# Changing a minibinder at its interface with DhaS

The target is DhaS, the dihydroxyacetone kinase transcriptional activator from Eubacteriales.

Target sequence: MAESILTKQAISHSLKELSQDKAFDKISVGEIAEAAKLNRQTFYYHFPDKYALLKWIYMNDLLLPNMGDLSFDNWDERLLSAMETMVEDKPFYINTIRHAEDYIKQYMLENAESLFGRAIDQIDSHGKVSSEERLFISRFFSHGLCGMIIEWAMNGMTTDPKTITRYMKNMLISCENAAYRYKKGELDI

Starting binder: SDSDSDSDSEELLFLAYNLLFSATFSAAIFYKSDGNSESEEAKERREIIKAMFELAFKILDKLAQ

Predicted starting complex, target first:
């Protein structure tokens, strides 16, 4: 088990090094394996293809460190941490988002829809929102969030992640304040 | 006048969609971490999330008149 993880990490480092100089869609499994001092058969034992390797790297670098303890008290710090990890290795993340965009987008959407879909299922809308409308809302905001992150990366990650997470936090706080005032009867709506 | 009414309607619509996003995002985080908690803090967060949805739909109902 630990040796398998070390091998996966070695393979991951090889892809990250190759991505400094070569577009991801032009990097072959053979090149990755050779750079890791492994044969192709050892690569395929761990990953069925280079896209499975990408999924593992994104999960291991971005999701697992930040999703396990996600809470109201830390969601902005966890999102910031994930985006800062991307900034620390811009060449790899921009390269793979640009040259494997459909795959990365699908992977991000699967994770976002898992979160938002469960939340939508638990919303008590007092019968005003059908199950189809709830699904639409979940998908709409999943695509919006993922699209914003992809666009940020495609534009070179020039906007500071702290600015982005602060905007999201401020919007959430403003909406919570409005809801709090609404519950107290202090809004004229 | 009608021009001012159109601008107010656009602002209310923007607020309604921000409320929907914030409620959906908050719910996703809440039910990932504290969704089954019986603490007073968790109960309050559940009520605020519900209120964000209620306010958003109240605004949308008003705009649909």
């Amino acid at each position: 088990m630990a040796e398998s993880i070390l091998t996966k990490q070695a393979i991951s480092h090889s892809l990250k090094e190759l991505s400094q100089d070569k577009a991801f869609d032009k990097i072959s499994v053979g090149e990755i394996a050779e750079a890791a001092k492994l044969n192709r058969q050892t690569f395929y034992y761990h990953f069925p293809d280079k896209y499975a390797l990408l999924k593992w790297i994104y999960m291991n670098d971005l999701l697992l460190p930040n999703m396990g303890d996600l809470s109201f008290d830390n969601w902005d710090e966890r999102l910031l941490s994930a985006m800062e990890t991307m900034v620390e290795d811009k060449p790899f993340y921009i390269n793979t988002i640009r040259h494997a965009e459909d795959y990365i987008k699908q992977y991000m959407l699967e994770n976002a829809e898992s979160l938002f879909g469960r939340a939508i299922d638990q919303i008590d809308s007092h019968g005003k929102v059908s199950s189809e409308e709830r699904l639409f809302i979940s998908r709409f905001f999943s695509h919006g969030l993922c699209g914003m992150i992809i666009e940020w990366a495609m534009n070179g990650m020039t906007t500071d992640p702290k600015t982005i997470t602060r905007y999201m936090k401020n919007m959430l706080i403003s909406c919570e304040n409005a809801a709090y005032r609404y519950k107290k009867g202090e809004l004229d709506i | 006048s009608d021009s001012d009414s159109d601008s107010d309607s656009e602002e209310l619509l923007f607020l309604a969609y921000n409320l929907l996003f914030s409620a959906t995002f908050s719910a996703a985080i809440f039910y990932k971490s504290d969704g089954n908690s019986e603490s007073e803090e968790a109960k309050e967060r559940r009520e605020i999330i519900k209120a964000m949805f209620e306010l958003a739909f109240k605004i949308l109902d008003k705009l649909a008149q």

The structures and the effects of all sequence changes are computed, not measured.

## The second helix and the middle of the first

The first design, I48H/M52V, is predicted to bind more weakly than the starting binder, which remains the current lead. On the binder's second helix, I48 rests against the target's E176 and Y180, while M52 spans C175, E176 and A179. Histidine only grazes E176, and the shorter valine misses A179. Less coverage of this target helix may explain the loss, though either change could be responsible.

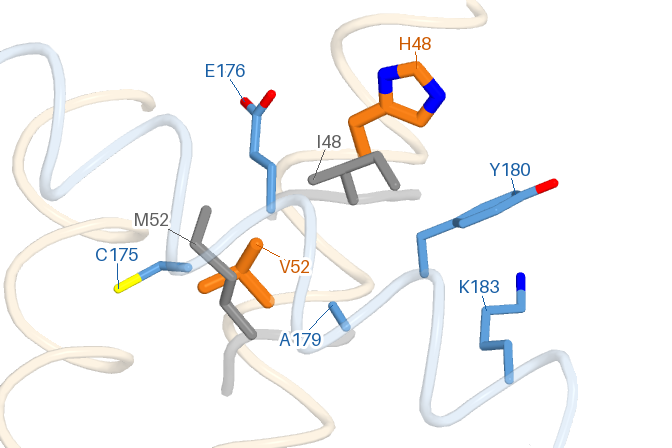
I48H and M52V beside target C175, E176, A179, Y180 and K183, with old side chains gray, new ones orange and target residues blue. Throughout, dashed lines are the polar contacts of just the one model drawn; the text goes by what most predictions agree on, which may be fewer bonds.

A27K, on the first helix, is predicted to be damaging. The original alanine sits against the target's A119, and with lysine the complex cannot be modelled reliably. A long, charged side chain may be hard to fit where two methyl groups met.

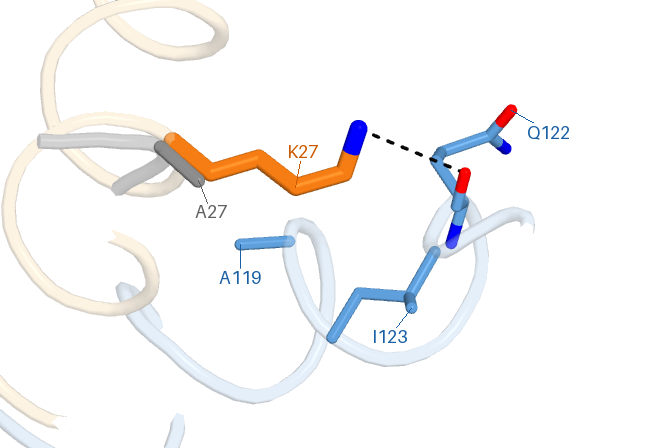
A27K with target A119, Q122 and I123.

Predicted binding is also reduced for S22N/I29S. Asparagine keeps serine's contacts with the target's L172 and C175. At position 29, isoleucine touches target S71 and W75, whereas serine touches L70 and S71. Giving up hydrophobic contact with the tryptophan is a plausible cost, but its effect is not separated from that of S22N.

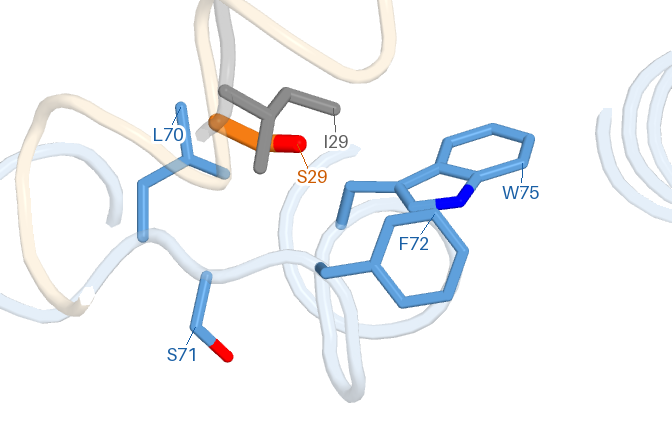
I29S with target L70, S71, F72 and W75.

M52W/I59T gives a predicted loss. Tryptophan meets the same target residues as methionine, and position 59 only skims target I189 with either side chain. Nearby, the binder's I48 loses E176 and its A51 loses A179, so the bulky ring may disturb how its neighbours sit.

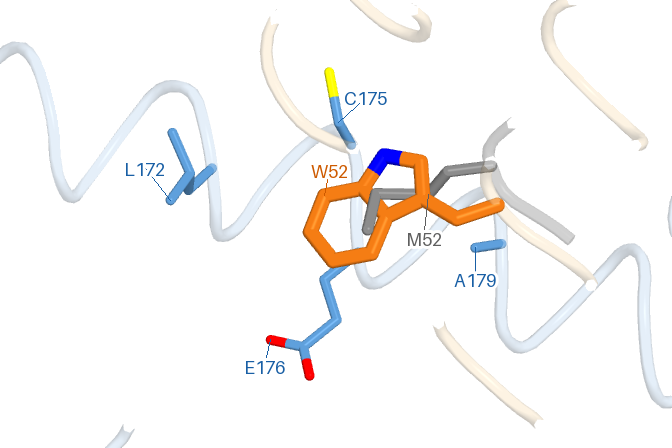
M52W with target L172, C175, E176 and A179.

## The faces toward F141 and Y182

With F21L/S22V, predicted affinity is lower. The binder's F21 bridges the target's F141 and M171, but leucine reaches only F141. Valine at 22 picks up M171 while keeping L172 and C175. Handing this contact to a neighbour may be a poor substitute for a broad aromatic ring, and the binder's A51 and M52 also lose target A179.

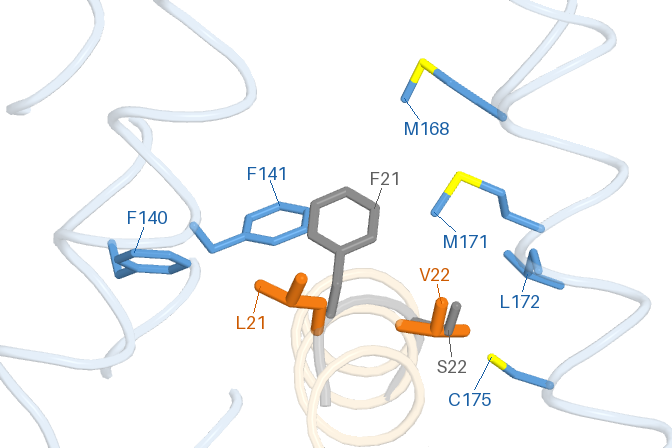
F21L and S22V with target F140, F141, M168, M171, L172 and C175.

F21P/A51M is predicted to bind more weakly than the current lead. Proline, like leucine, retains target F141 and loses M171. It also lacks the backbone hydrogen bond donor that a helix relies on, which could add strain. On the second helix, methionine at 51 exchanges target A179 for Y182 while staying against K183.

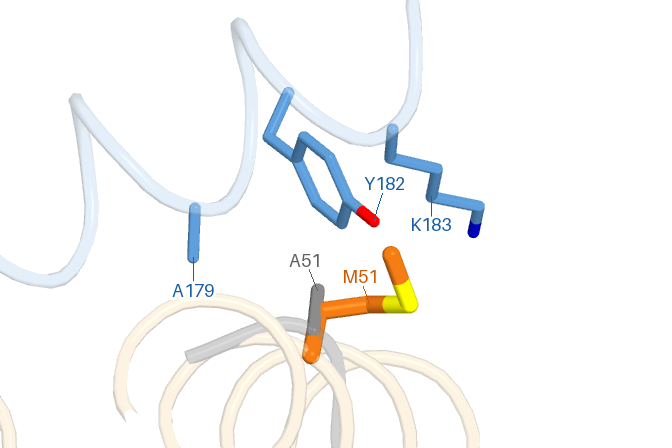
A51M with target A179, Y182 and K183.

F53Q is predicted to be tolerated, with binding essentially unchanged, and is not carried forward. Glutamine lies against the target's I123 just as phenylalanine does, and the binder's I49 now touches that residue too. This spot apparently does not need an aromatic ring.

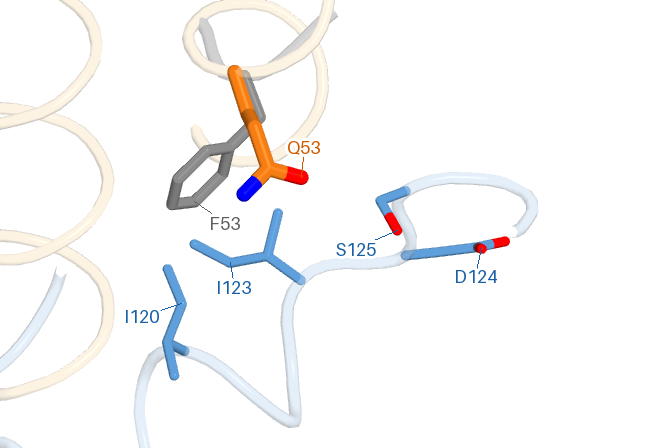
F53Q with target I120, I123, D124 and S125.

For A28E/K58R, the result is a predicted loss. Arginine at 58 leaves target I189 to lie against Y182 and hydrogen bond with it. Glutamate at 28 keeps alanine's neighbours, target L115 and F116, but these are hydrophobic and cannot satisfy a carboxylate. The cost of stripping water from that charge may outweigh the new bond.

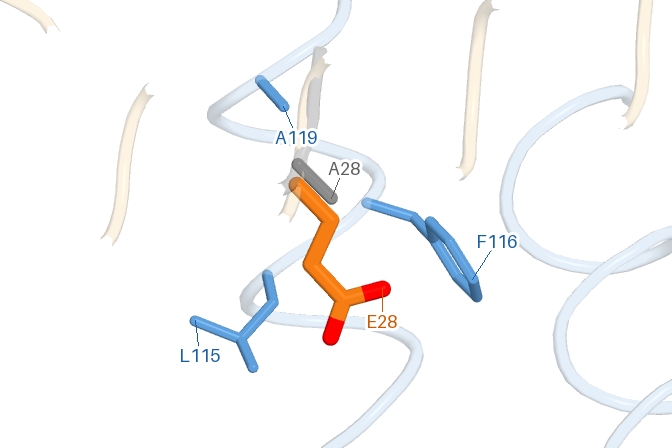
A28E with target L115, F116 and A119.

A27R reduces predicted binding. Arginine preserves the contact with target A119 and adds a hydrogen bond to Q122, so the contacts alone do not explain the loss. Together with A27K, it suggests that long, positive side chains suit this position less well than alanine.

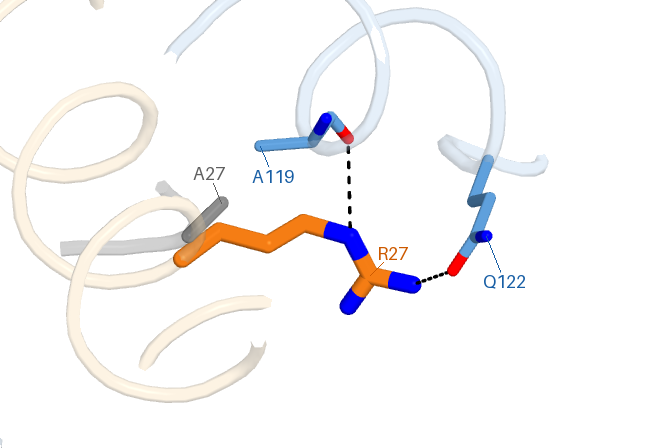
A27R with target A119 and Q122.

The design L20I/L55I has lower predicted affinity. Isoleucine at 20 keeps target F141 and adds I137. At 55 it trades A178 for A179 while retaining Y182, L187 and I189, and the binder's M52 and E54 lose A179 and Y182, respectively. Both changes conserve hydrophobicity, so shape may be the issue: isoleucine branches closer to the backbone than leucine.

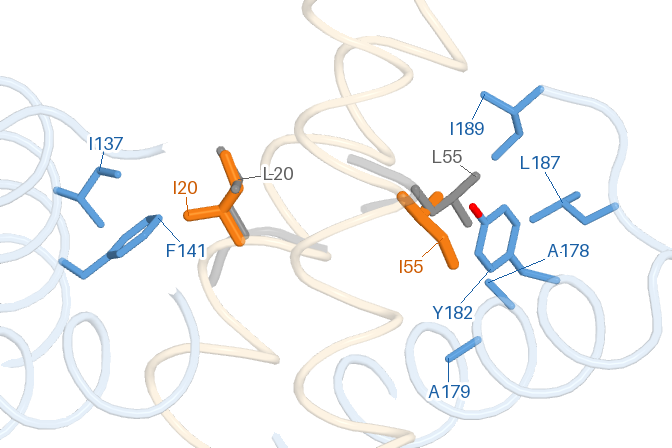
L20I and L55I with target I137, F141, A178, A179, Y182, L187 and I189.

L20R is predicted to be damaging. Arginine forms a salt bridge with the target's E133 and touches I137, but abandons F141, and the binder's N18 loses target M171. The charge pair apparently does not repay the loss of leucine's fit against the aromatic ring.

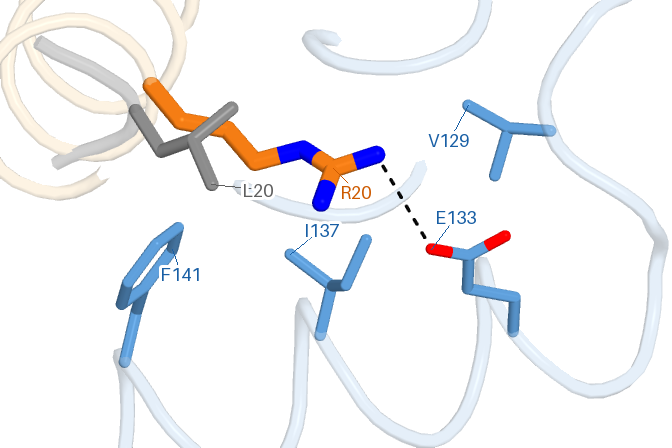
L20R with target V129, E133, I137 and F141.

L20E/L55E brings a large predicted loss, and no dependable binding arrangement emerges. In the current lead, L20 meets target F141, while L55 nestles among A178, Y182, L187 and I189. Burying negative charge against these largely nonpolar surfaces is probably costly, though the share of each change is unknown.

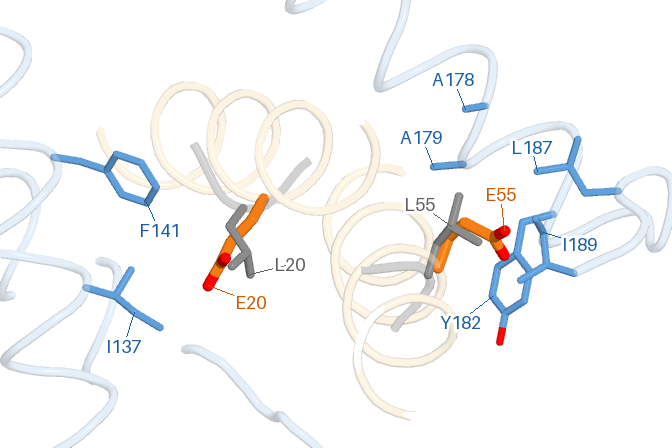
L20E and L55E, laid onto the earlier design's pose, with target I137, F141, A178, A179, Y182, L187 and I189.

## Along the first helix and at the interface margins

Predicted binding is sharply reduced by T24A/I29A, which leaves the binder's placement uncertain. In the current lead, T24 touches the target's F116, I120 and F141, and I29 touches S71 and W75. Alanine favors helices but fills little space, so trimming both side chains probably leaves gaps against these aromatic residues.

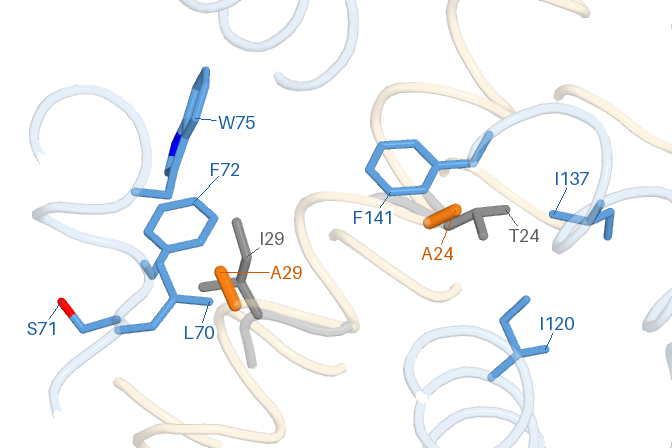
T24A and I29A with target L70, S71, F72, W75, I120, I137 and F141.

K32E/E47K is predicted to be advantageous and becomes the current lead. Lysine at 32 lies along the target's M67 and L115. Glutamate keeps L115, lets go of M67 and forms a salt bridge with R118. Meanwhile, position 47 gives up its salt bridge with target K183 and has no consistent target contact as lysine. Placing a negative charge near R118 is an appealing explanation for the gain, but neither change is tried alone.

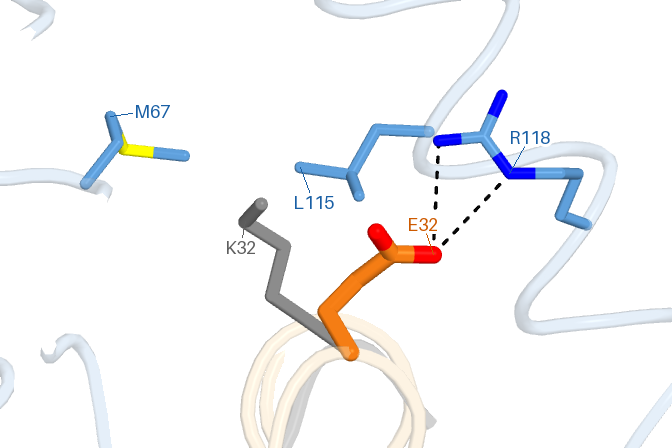
K32E with target M67, L115 and R118.

Added to this new lead, T24H/K58H gives a predicted loss. In the lead, T24 touches target F116, and histidine extends to I137, S138 and F141 as well. Histidine at 58 keeps Y182 and I189 and adds a hydrogen bond to the I189 backbone. However, the binder's L20, F25 and A27 lose target I137, L172 and A119, respectively. The larger ring at 24 may shift the first helix, gaining local contact at the expense of overall fit.

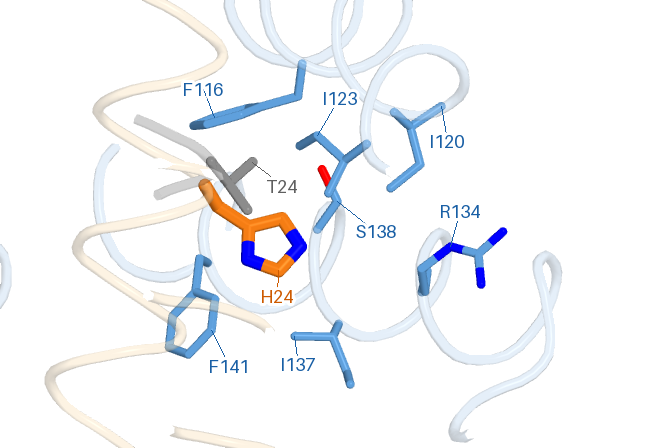
T24H with target F116, I120, I123, R134, I137, S138 and F141.

L19I is predicted to bind more weakly than the current lead. Both side chains touch the target's C175, and the only contact lost is between binder I48 and target A179. The contacts offer little explanation, although isoleucine's different branching or lower helix propensity could matter.

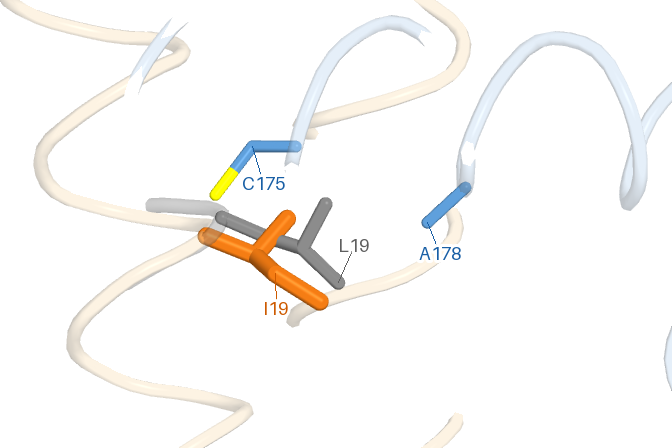
L19I with target C175 and A178.

With L19K/K58N, predicted affinity is much lower, and the modelled complex is too uncertain to read for contacts. Lysine puts a charge where leucine met target C175, while asparagine shortens a side chain that lay along Y182 and I189. Either change could remove useful nonpolar contact.

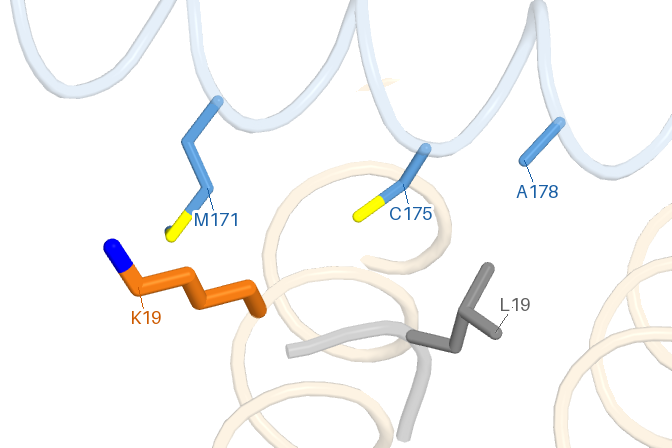
L19K, laid onto the earlier design's pose, with target M171, C175 and A178.

Y17F improves predicted binding and becomes the current lead. It removes only a hydroxyl group, and both rings merely brush the target's F141. One turn along the first helix, the binder's F21 gains contact with target L145, while I48 on the second loses A179. The benefit may be indirect, through slightly different seating of the first helix.

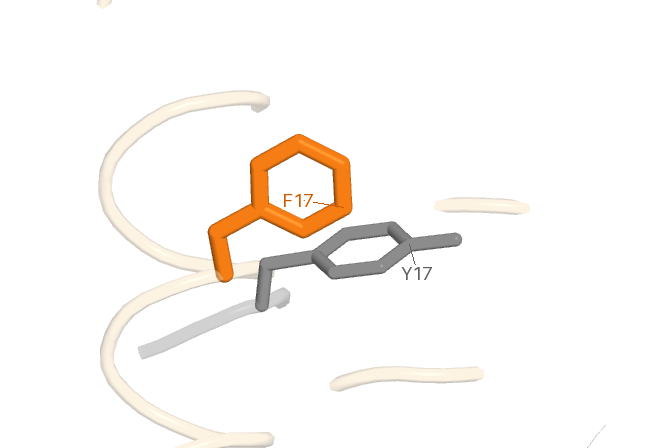
Y17F, with no target residue close enough to be drawn.

## The interface as a whole

The best design combines Y17F/K32E/E47K. It is predicted to bind far more tightly than the starting binder, and its interface is modelled with confidence.

Final binder: SDSDSDSDSEELLFLAFNLLFSATFSAAIFYESDGNSESEEAKERRKIIKAMFELAFKILDKLAQ

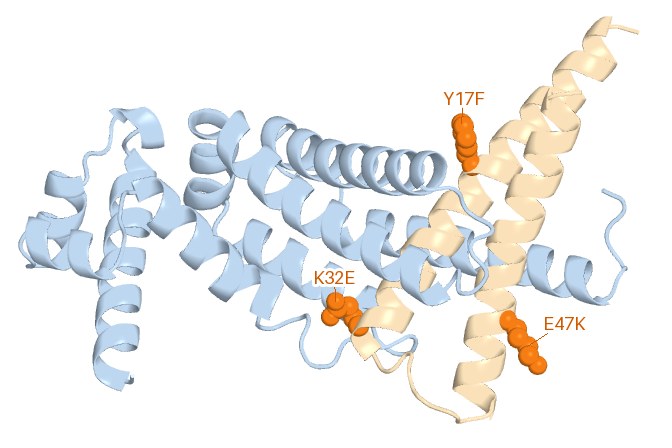
The final complex, with the target pale blue, the binder pale orange and the side chains that differ from the start shown as orange spheres.

The predictions favor a closely fitted, mostly hydrophobic face on the first helix. The binder's F21 and F25 supply aromatic surface, between them covering the target's W75, F116, F141, L145, M168, M171 and L172. Leucine is preferred at binder positions 19 and 20, against target C175 and F141, and phenylalanine is preferred to tyrosine at 17. Alanine suits position 27, opposite A119. Evidence from paired changes also supports keeping the binder's S22 and A28 small, T24 modest in size and I29 large enough to reach target W75.

On the second helix, the predictions favor retaining I48 and the flexible M52 along target C175 to Y180, with L55 and K58 against the patch around Y182 and I189, again on the evidence of paired changes. Position 53 accepts glutamine as well as phenylalanine.

For charge, the favored combination is glutamate at 32 with lysine at 47. The salt bridge from E32 to target R118 is absent in the final model, where E32 lies against M67, L70 and L115, so that particular bond should not be treated as essential.

The predictions argue against putting charges on the hydrophobic face, placing long basic residues at 27, or assuming that isoleucine can stand in for leucine. They also discourage trading a close fit for an extra hydrogen bond or salt bridge, since several designs gain such a bond and still have lower predicted affinity.